Substitutions in a minibinder against a bacterial endonuclease

The target is a bacterial endonuclease, or possibly one domain of it: MHTVYVLRSLKVKKSYVGMSIDLERRLKEHNSGKNLYTSRYLPWEIIYVEQYESKEEAVKREKFLKTSSGRRFLKKVFSKMSS

The starting minibinder is: QLLPYPLAPMMVDGVKIPIPRPSDGMEVEPFRRALEAAKAARARRPSPYLDKMIRALEVMIEVLEEEKAEQ

Predicted starting complex, target first:
């Protein structure tokens, strides 16, 4: 299973889109400071996940969520959750 | 914290909660199926994680339906 995930920083107004076959381990790596970008804005929480059996579909979805349309979708979801 | 925790695929009391898997874009139906599964799991064993998952799924469905209506 390939997981496309979105993190939100608890420190600053930043988000991160990634993909992993082991989300639990990857989140621990992010919060331990192993990734250059995400280490700057620790700590992180997972706010969105999608799973795919096909790596090709997961890559396509990750790419979509990094686009302006994908970010608009996420922004609307997060706005409704925060209000 | 203002945003819900998204679920990871997990076994809750022996039941696997499905994660929506829309192909190409913003299909609503996978999220509806995931919502029904989460509600069924909550009815079987209430959980704060399931409450958050259900709320998140409801919000995502609302956003997807709003996007379709605007097209």
């Amino acid at each position: 299973m390939h997981t496309v995930y979105v993190l939100r920083s608890l420190k600053v107004k930043k988000s991160y889109v990634g993909m992993s076959i082991d989300l639990e381990r990857r989140l621990k790596e992010h919060n331990s400071g192993k990734n250059l970008y995400t280490s700057r804005y620790l700590p992180w929480e997972i706010i969105y996940v999608e799973q795919y059996e096909s790596k090709e579909e997961a890559v396509k979805r990750e790419k979509f969520l990094k686009t302006s349309s994908g970010r608009r979708f996420l922004k609307k979801v997060f706005s409704k959750m925060s209000s | 914290q203002l945003l819900p925790y998204p679920l990871a695929p997990m076994m809750v009391d022996g039941v696997k909660i499905p994660i929506p898997r829309p192909s190409d874009g913003m299909e609503v139906e996978p999220f509806r199926r995931a919502l029904e599964a989460a509600k069924a799991a909550r009815a079987r064993r209430p959980s704060p994680y399931l409450d958050k998952m259900i709320r998140a799924l409801e919000v995502m469905i609302e956003v997807l339906e709003e996007e379709k209506a605007e097209q």

Every structure and every change in binding described here comes from computation, and none has been measured.

1. What happens with P6I in the binder's first helix, starting from a design too uncertainly placed to assign P6 any contacts? The substitution is computed to be favorable, and the variant becomes the incumbent. I6 only grazes target Y48 and V49, so the benefit may owe more to lifting proline's backbone restrictions than to new packing.

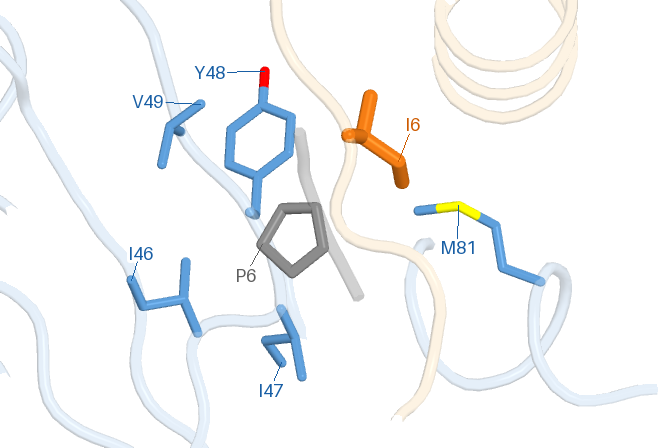
P6I near target I46, I47, Y48, V49 and M81, with the old side chain gray, the new one orange and target residues blue. The close-ups each come from a single predicted structure, whose polar contacts are dashed; the text counts only contacts that most of the models share.

2. Next door, binder L7 makes glancing contact with target V49, so how does L7H fare? It is predicted to bind worse, and leucine stays. The variant cannot be placed reliably on the target, which leaves no contacts to explain the result.

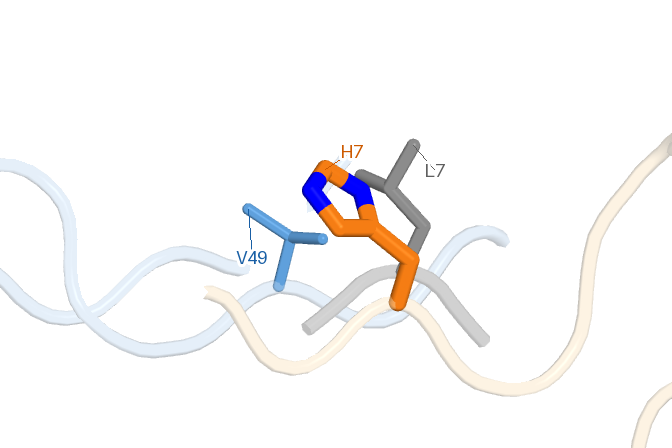
L7H beside target V49.

3. What if I6A and A8S come together, where binder I6 brushes target Y48 and V49, and binder A8 brushes target Q51? Predicted binding is much stronger, and both are carried forward. A6 keeps the same light contacts, while S8 packs against target Q51 and hydrogen bonds to it. The backbone of binder S23 gains a hydrogen bond to target K60, although binder P22 leaves target Y52, K60 and R61. The new hydroxyl plausibly helps, but the two substitutions cannot be judged separately.

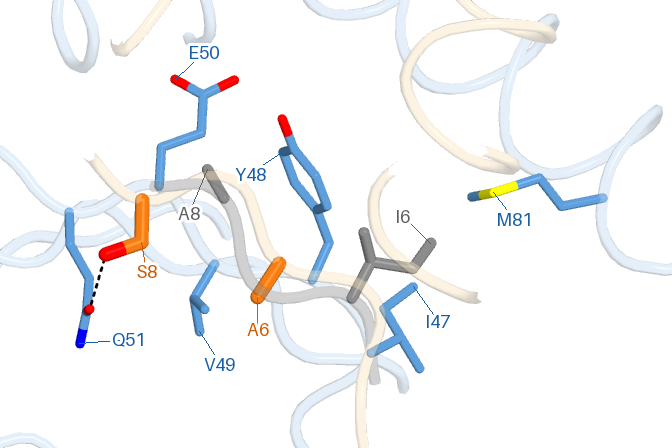
I6A and A8S with target I47, Y48, V49, E50, Q51 and M81.

4. Binder R21 forms a salt bridge with target E57, and binder V59 rests against target V77, K80 and M81; what follows from R21Y with V59E? The pair is predicted to be strongly deleterious and is dropped. No dependable binding arrangement emerges. Losing the salt bridge, putting a charge against a largely nonpolar patch, or both could be responsible.

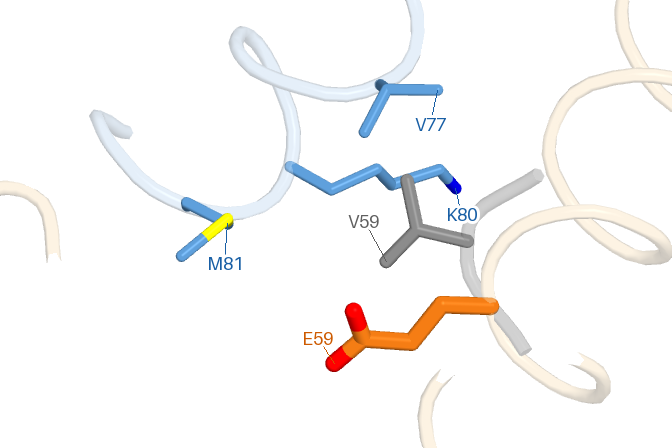
V59E with target V77, K80 and M81.

5. How do V63L and E67D behave in the binder's third helix, where V63 packs against target F73, K76, V77 and K80, and E67 pairs with target K76? The variant is predicted to bind far worse, so the incumbent stands. The binder shifts, with L63 packing against target R72 and D67 forming a salt bridge to it, while binder Y5 loses its backbone pairing with target V49. Together, these chemically conservative changes in side-chain length seem enough to upset the fit.

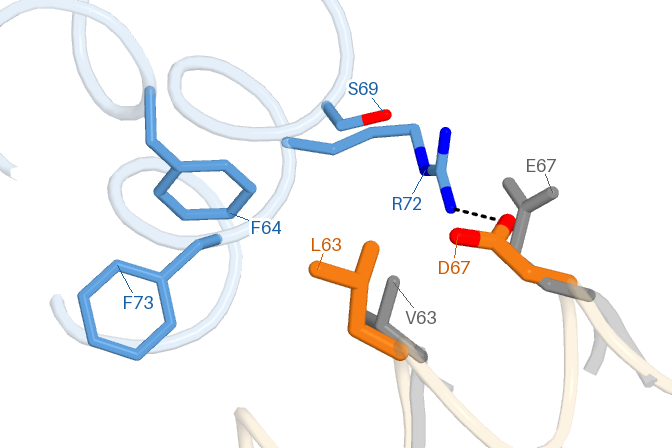
V63L and E67D near target F64, S69, R72 and F73, with the earlier binder overlaid on the new pose.

6. What does M60N do to a binder position that lies against target Y48, F73 and V77? It is computed to be highly unfavorable, and methionine is retained. N60 hydrogen bonds to target Y48, but the packing disappears, as does the bond from binder S23 to target K60. A short polar amide probably cannot replace a long, flexible side chain on this hydrophobic surface.

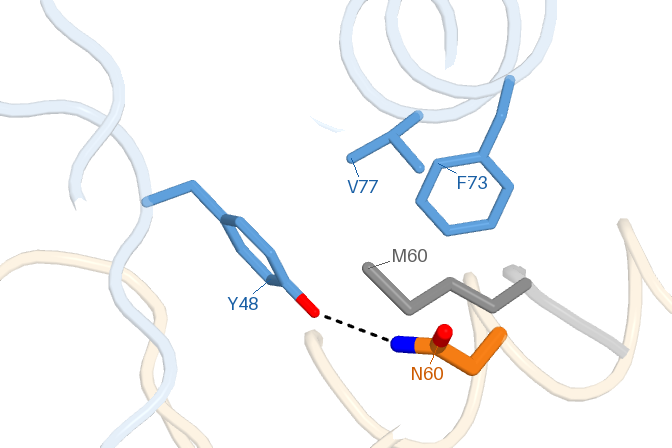
M60N with target Y48, F73 and V77.

7. Binder S8 packs against target Q51 and hydrogen bonds to it, so what comes of S8Q? Predicted binding is much weaker, and serine stays. Q8 still lies against target Q51 but makes no hydrogen bond. Glutamine is polar too, yet its extra length likely carries the bonding group out of position.

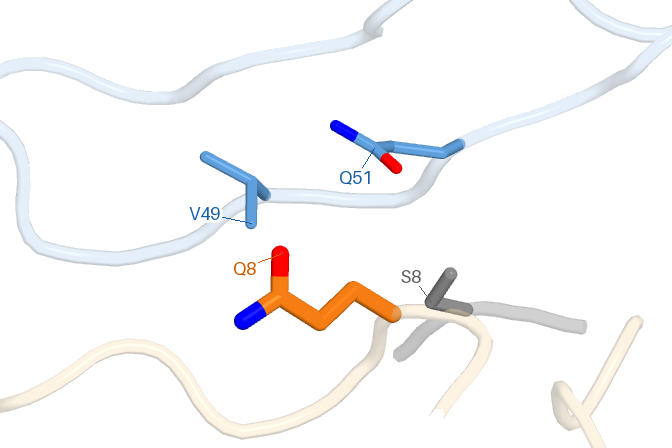
S8Q beside target V49 and Q51.

8. What about G25K, in a binder loop that only skims target R61 and F64? It is predicted to be markedly deleterious and is set aside. K25 finds no lasting partner. Binder P22 and E70 gain contacts with target R61 and K76, respectively, while binder L7, S23 and M26 lose theirs with target E50, K60 and F64. Glycine may permit a loop shape that a residue with a side chain cannot easily adopt.

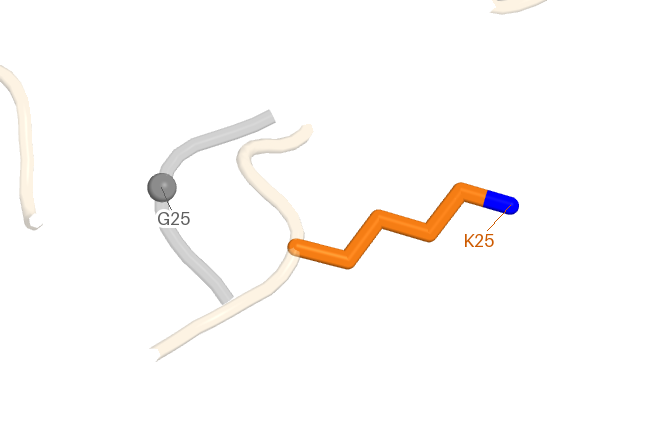
G25K, with the earlier binder overlaid on the new pose and no target residue near enough to draw.

9. In the binder's strand, P9 packs against target M1 and Q51; what is the effect of P9Y? The variant is predicted to bind better and becomes the incumbent. The binder repositions, and Y9 packs against target V49 and pairs with its backbone, taking over from binder Y5. Binder S8 now hydrogen bonds to that same backbone and lies against target E50, while binder M10 reaches target M81 and binder P4 leaves target I46 and I47. Proline has no backbone NH to donate, so the gain may reflect new strand pairing more than the tyrosine ring.

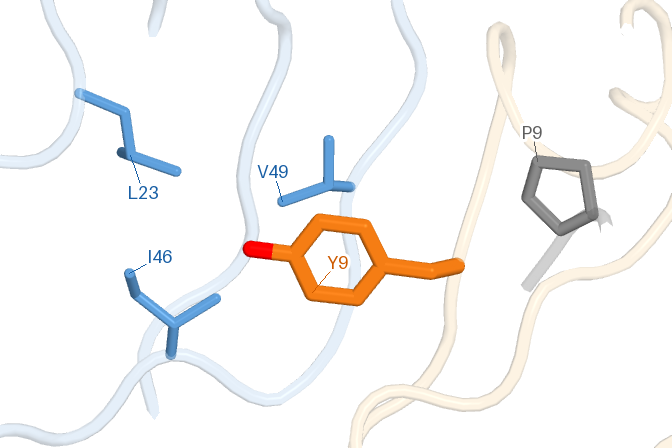
P9Y near target L23, I46 and V49, with the earlier binder overlaid on the new pose.

10. With binder V59 still against target V77, K80 and M81, how does V59L turn out? It is computed to be very unfavorable, and valine remains. L59 keeps target K80 and M81 but loses V77, and binder R55 loses its hydrogen bond to the backbone of target K80. The site appears to need valine's compact shape as well as its nonpolar character.

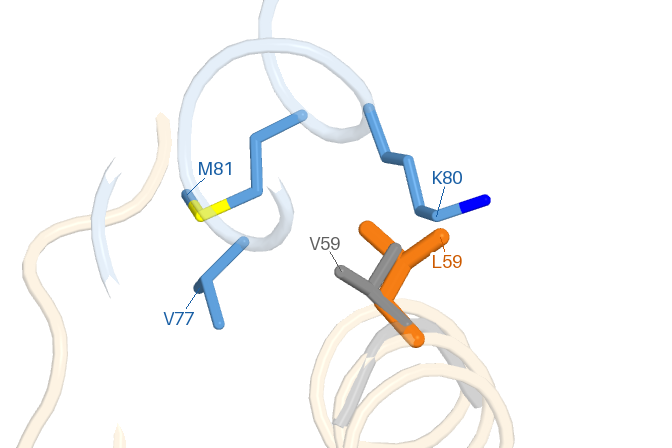
V59L with target V77, K80 and M81.

11. What results from A56G, where the binder's alanine only brushes target M81? Predicted binding is far weaker, so alanine is kept. G56 has the same faint contact, and the interface offers no explanation. One possibility is that glycine's flexibility destabilizes the third helix.

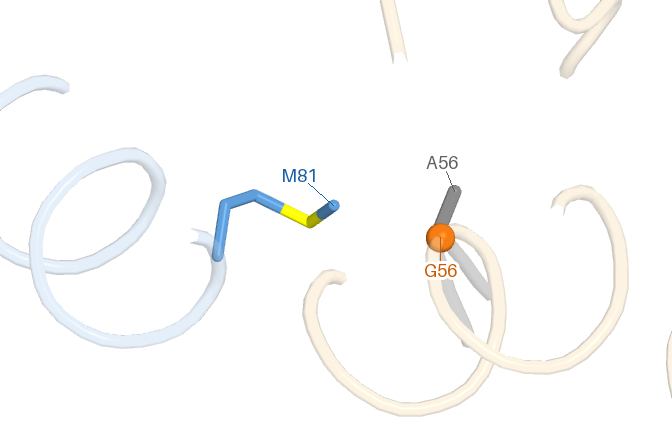
A56G beside target M81.

12. Now that binder S8 bonds to the backbone of target V49 and packs against target E50, what does S8M bring? The variant is predicted to bind much worse and is discarded. M8 packs against target Y48 and E50 without the hydrogen bond. Binder M10 and M11 gain packing, but binder R21 and P22 come away from target E50. As with glutamine, a longer side chain seems a poor exchange for a small, well-placed hydroxyl.

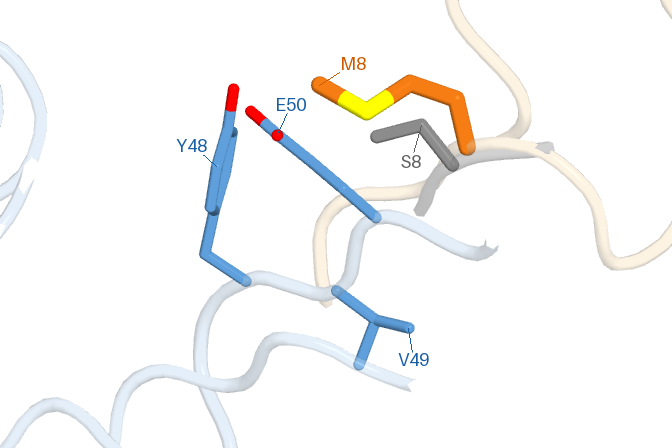
S8M with target Y48, V49 and E50.

13. Binder R21 now lies along target E50 and Y52 and hydrogen bonds to the backbone of target Q51; what happens with R21V? The substitution is predicted to be strongly deleterious, and arginine stays. V21 merely grazes target Y48, E50, Y52 and R61. Binder I19 picks up target Y48, but binder S8 loses its bond to target V49, and binder D24 its salt bridge with target K60. Valine probably lacks the reach and polar tip that hold this loop in place.

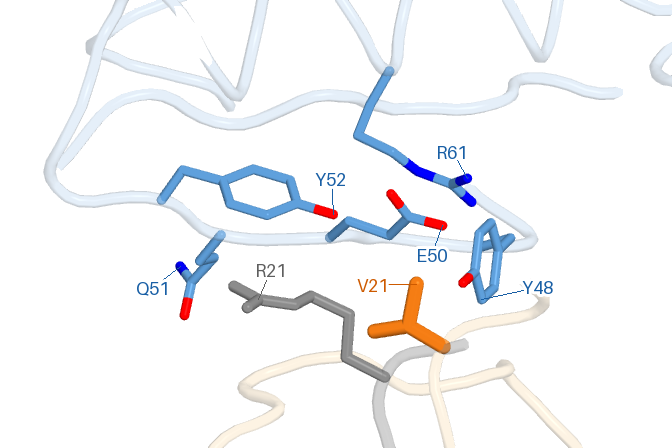
R21V with target Y48, E50, Q51, Y52 and R61.

14. And if R21W replaces that same arginine, with its contacts to target E50, Q51 and Y52? Predicted binding is again much weaker, leaving the incumbent unchanged. W21 makes no persistent contact, binder S8 loses its hydrogen bond, and binder P22 leaves target E50. Size alone apparently cannot stand in for arginine's flexibility and hydrogen bonding.

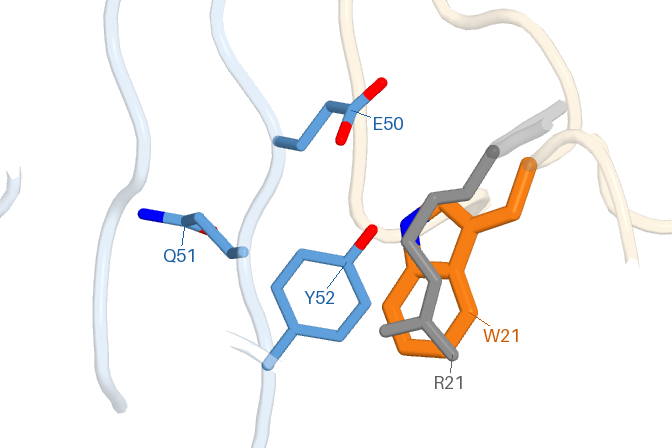
R21W with target E50, Q51 and Y52.

15. How does V63F fare, where the binder's valine sits among target F73, K76, V77 and K80? It is computed to be highly unfavorable and is not kept. F63 packs against target R72, F73 and K76 instead. Some contacts appear, including a salt bridge from binder E62 to target K76, but binder M60 loses target V77, and binder R55 loses target K80 and M81. The larger side chain likely displaces the helix, a reading that also fits the earlier variant containing V63L.

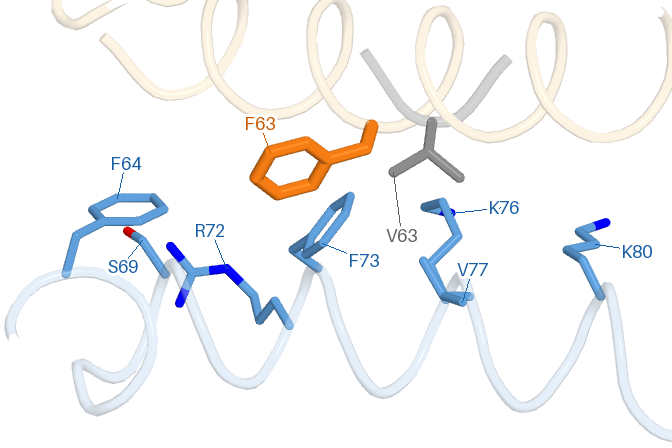
V63F with target F64, S69, R72, F73, K76, V77 and K80.

16. Binder Y9 pairs with and packs against target V49, while binder P22 rests on target E50, so what do Y9E and P22A do together? The variant is predicted to bind far worse, and neither substitution is retained. Its position on the target becomes uncertain. Glutamate may suit the strand poorly, or alanine may loosen the loop, but their effects cannot be separated.

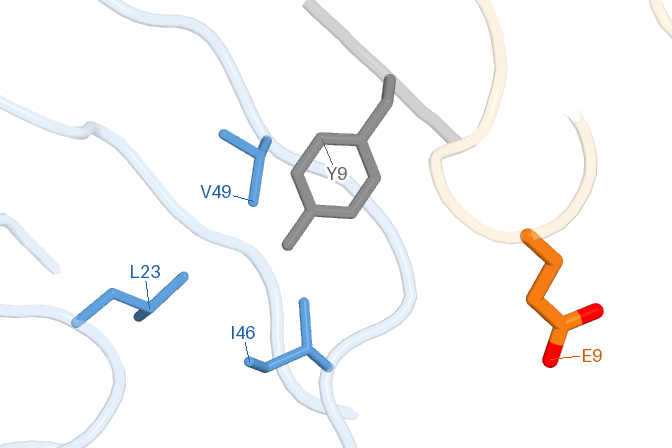
Y9E near target L23, I46 and V49, with the variant overlaid on the earlier design's pose.

17. What about V12L with E67Q, given that binder V12 packs against target M81 and binder E67 forms salt bridges with target R72 and K76? The pair is predicted to be deleterious, and the incumbent holds. L12 still meets target M81, while Q67 hydrogen bonds to the backbone of target S69 and lies against target F73. Binder M10 and M11 also gain packing. The missing salt bridges are a plausible cause, though V12L may contribute.

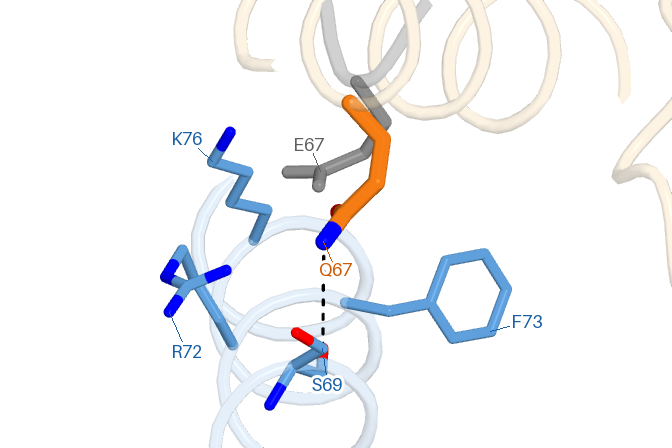
E67Q with target S69, R72, F73 and K76.

18. Binder L7 pairs its backbone with that of target Q51, and binder E67 bridges target R72 and K76; what comes of L7I with E67K? Predicted binding is weaker, so both are dropped. I7 preserves the backbone bond and adds packing against target Q51, whereas K67 only skims target S69. Placing a positive charge near the target's arginine and lysine is the likelier liability, although this variant does not isolate it.

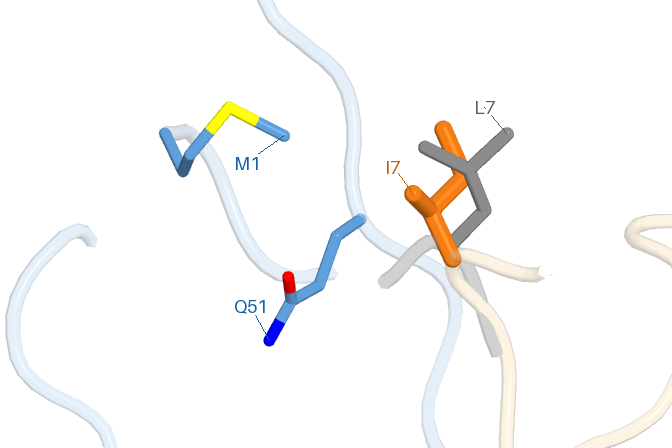
L7I beside target M1 and Q51.

19. What does L7K do on its own, at the binder position whose backbone pairs with target Q51? It is predicted to be about neutral, and the incumbent keeps leucine. K7 maintains the backbone bond and adds a salt bridge with target E53. The ion pair may scarcely repay the cost of shedding water and restraining a flexible lysine.

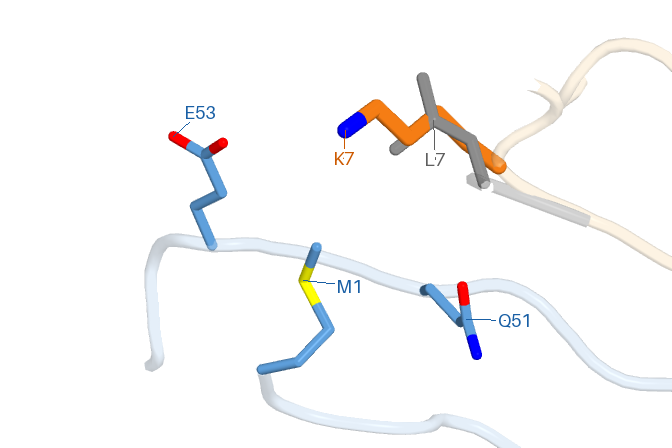
L7K with target M1, Q51 and E53.

The best design overall is variant 9, which differs from the start by P6A, A8S and P9Y. It has a confidently modelled interface and is predicted to bind far better than the starting design: QLLPYALSYMMVDGVKIPIPRPSDGMEVEPFRRALEAAKAARARRPSPYLDKMIRALEVMIEVLEEEKAEQ

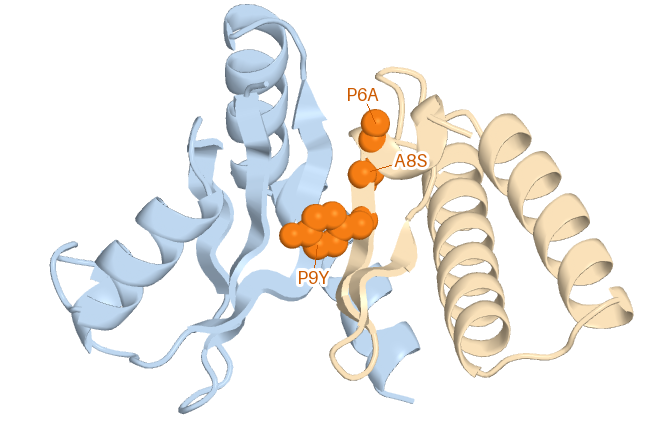
The whole final complex, with the target pale blue, the binder pale orange and the side chains that differ from the start as orange spheres.

What, then, does this target want from a binder? The predictions favor a segment that pairs with its strand, with the backbones of binder L7, Y9 and M11 bonded to target Q51, V49 and I47. They favor a small hydroxyl at binder position 8, tyrosine over proline at 9, and a replacement for proline at 6. Position 7 accepts leucine or lysine, although histidine fares worse in an early design. In the binder's loop, they favor arginine at 21 for its apparent reach and hydrogen bonding, and glycine over lysine at 25.

Against the target's helix, the predictions favor closely fitted nonpolar side chains: compact valines at binder positions 59 and 63 and methionine at 60, which join binder M10 and V12 in covering the patch around target F73, V77 and M81. Binder glutamates 62, 66, 67 and 70 border that patch and meet the positive charges of target R72, K76 and K80. Every variant that alters binder E67 is predicted to bind worse, though each carries a second substitution. The changes to avoid in the binder, as far as the predictions go, are enlarging the valines at 59 and 63, making 60 short and polar, lengthening the side chain at 8, putting a hydrophobic residue at 21 and introducing glycine at 56.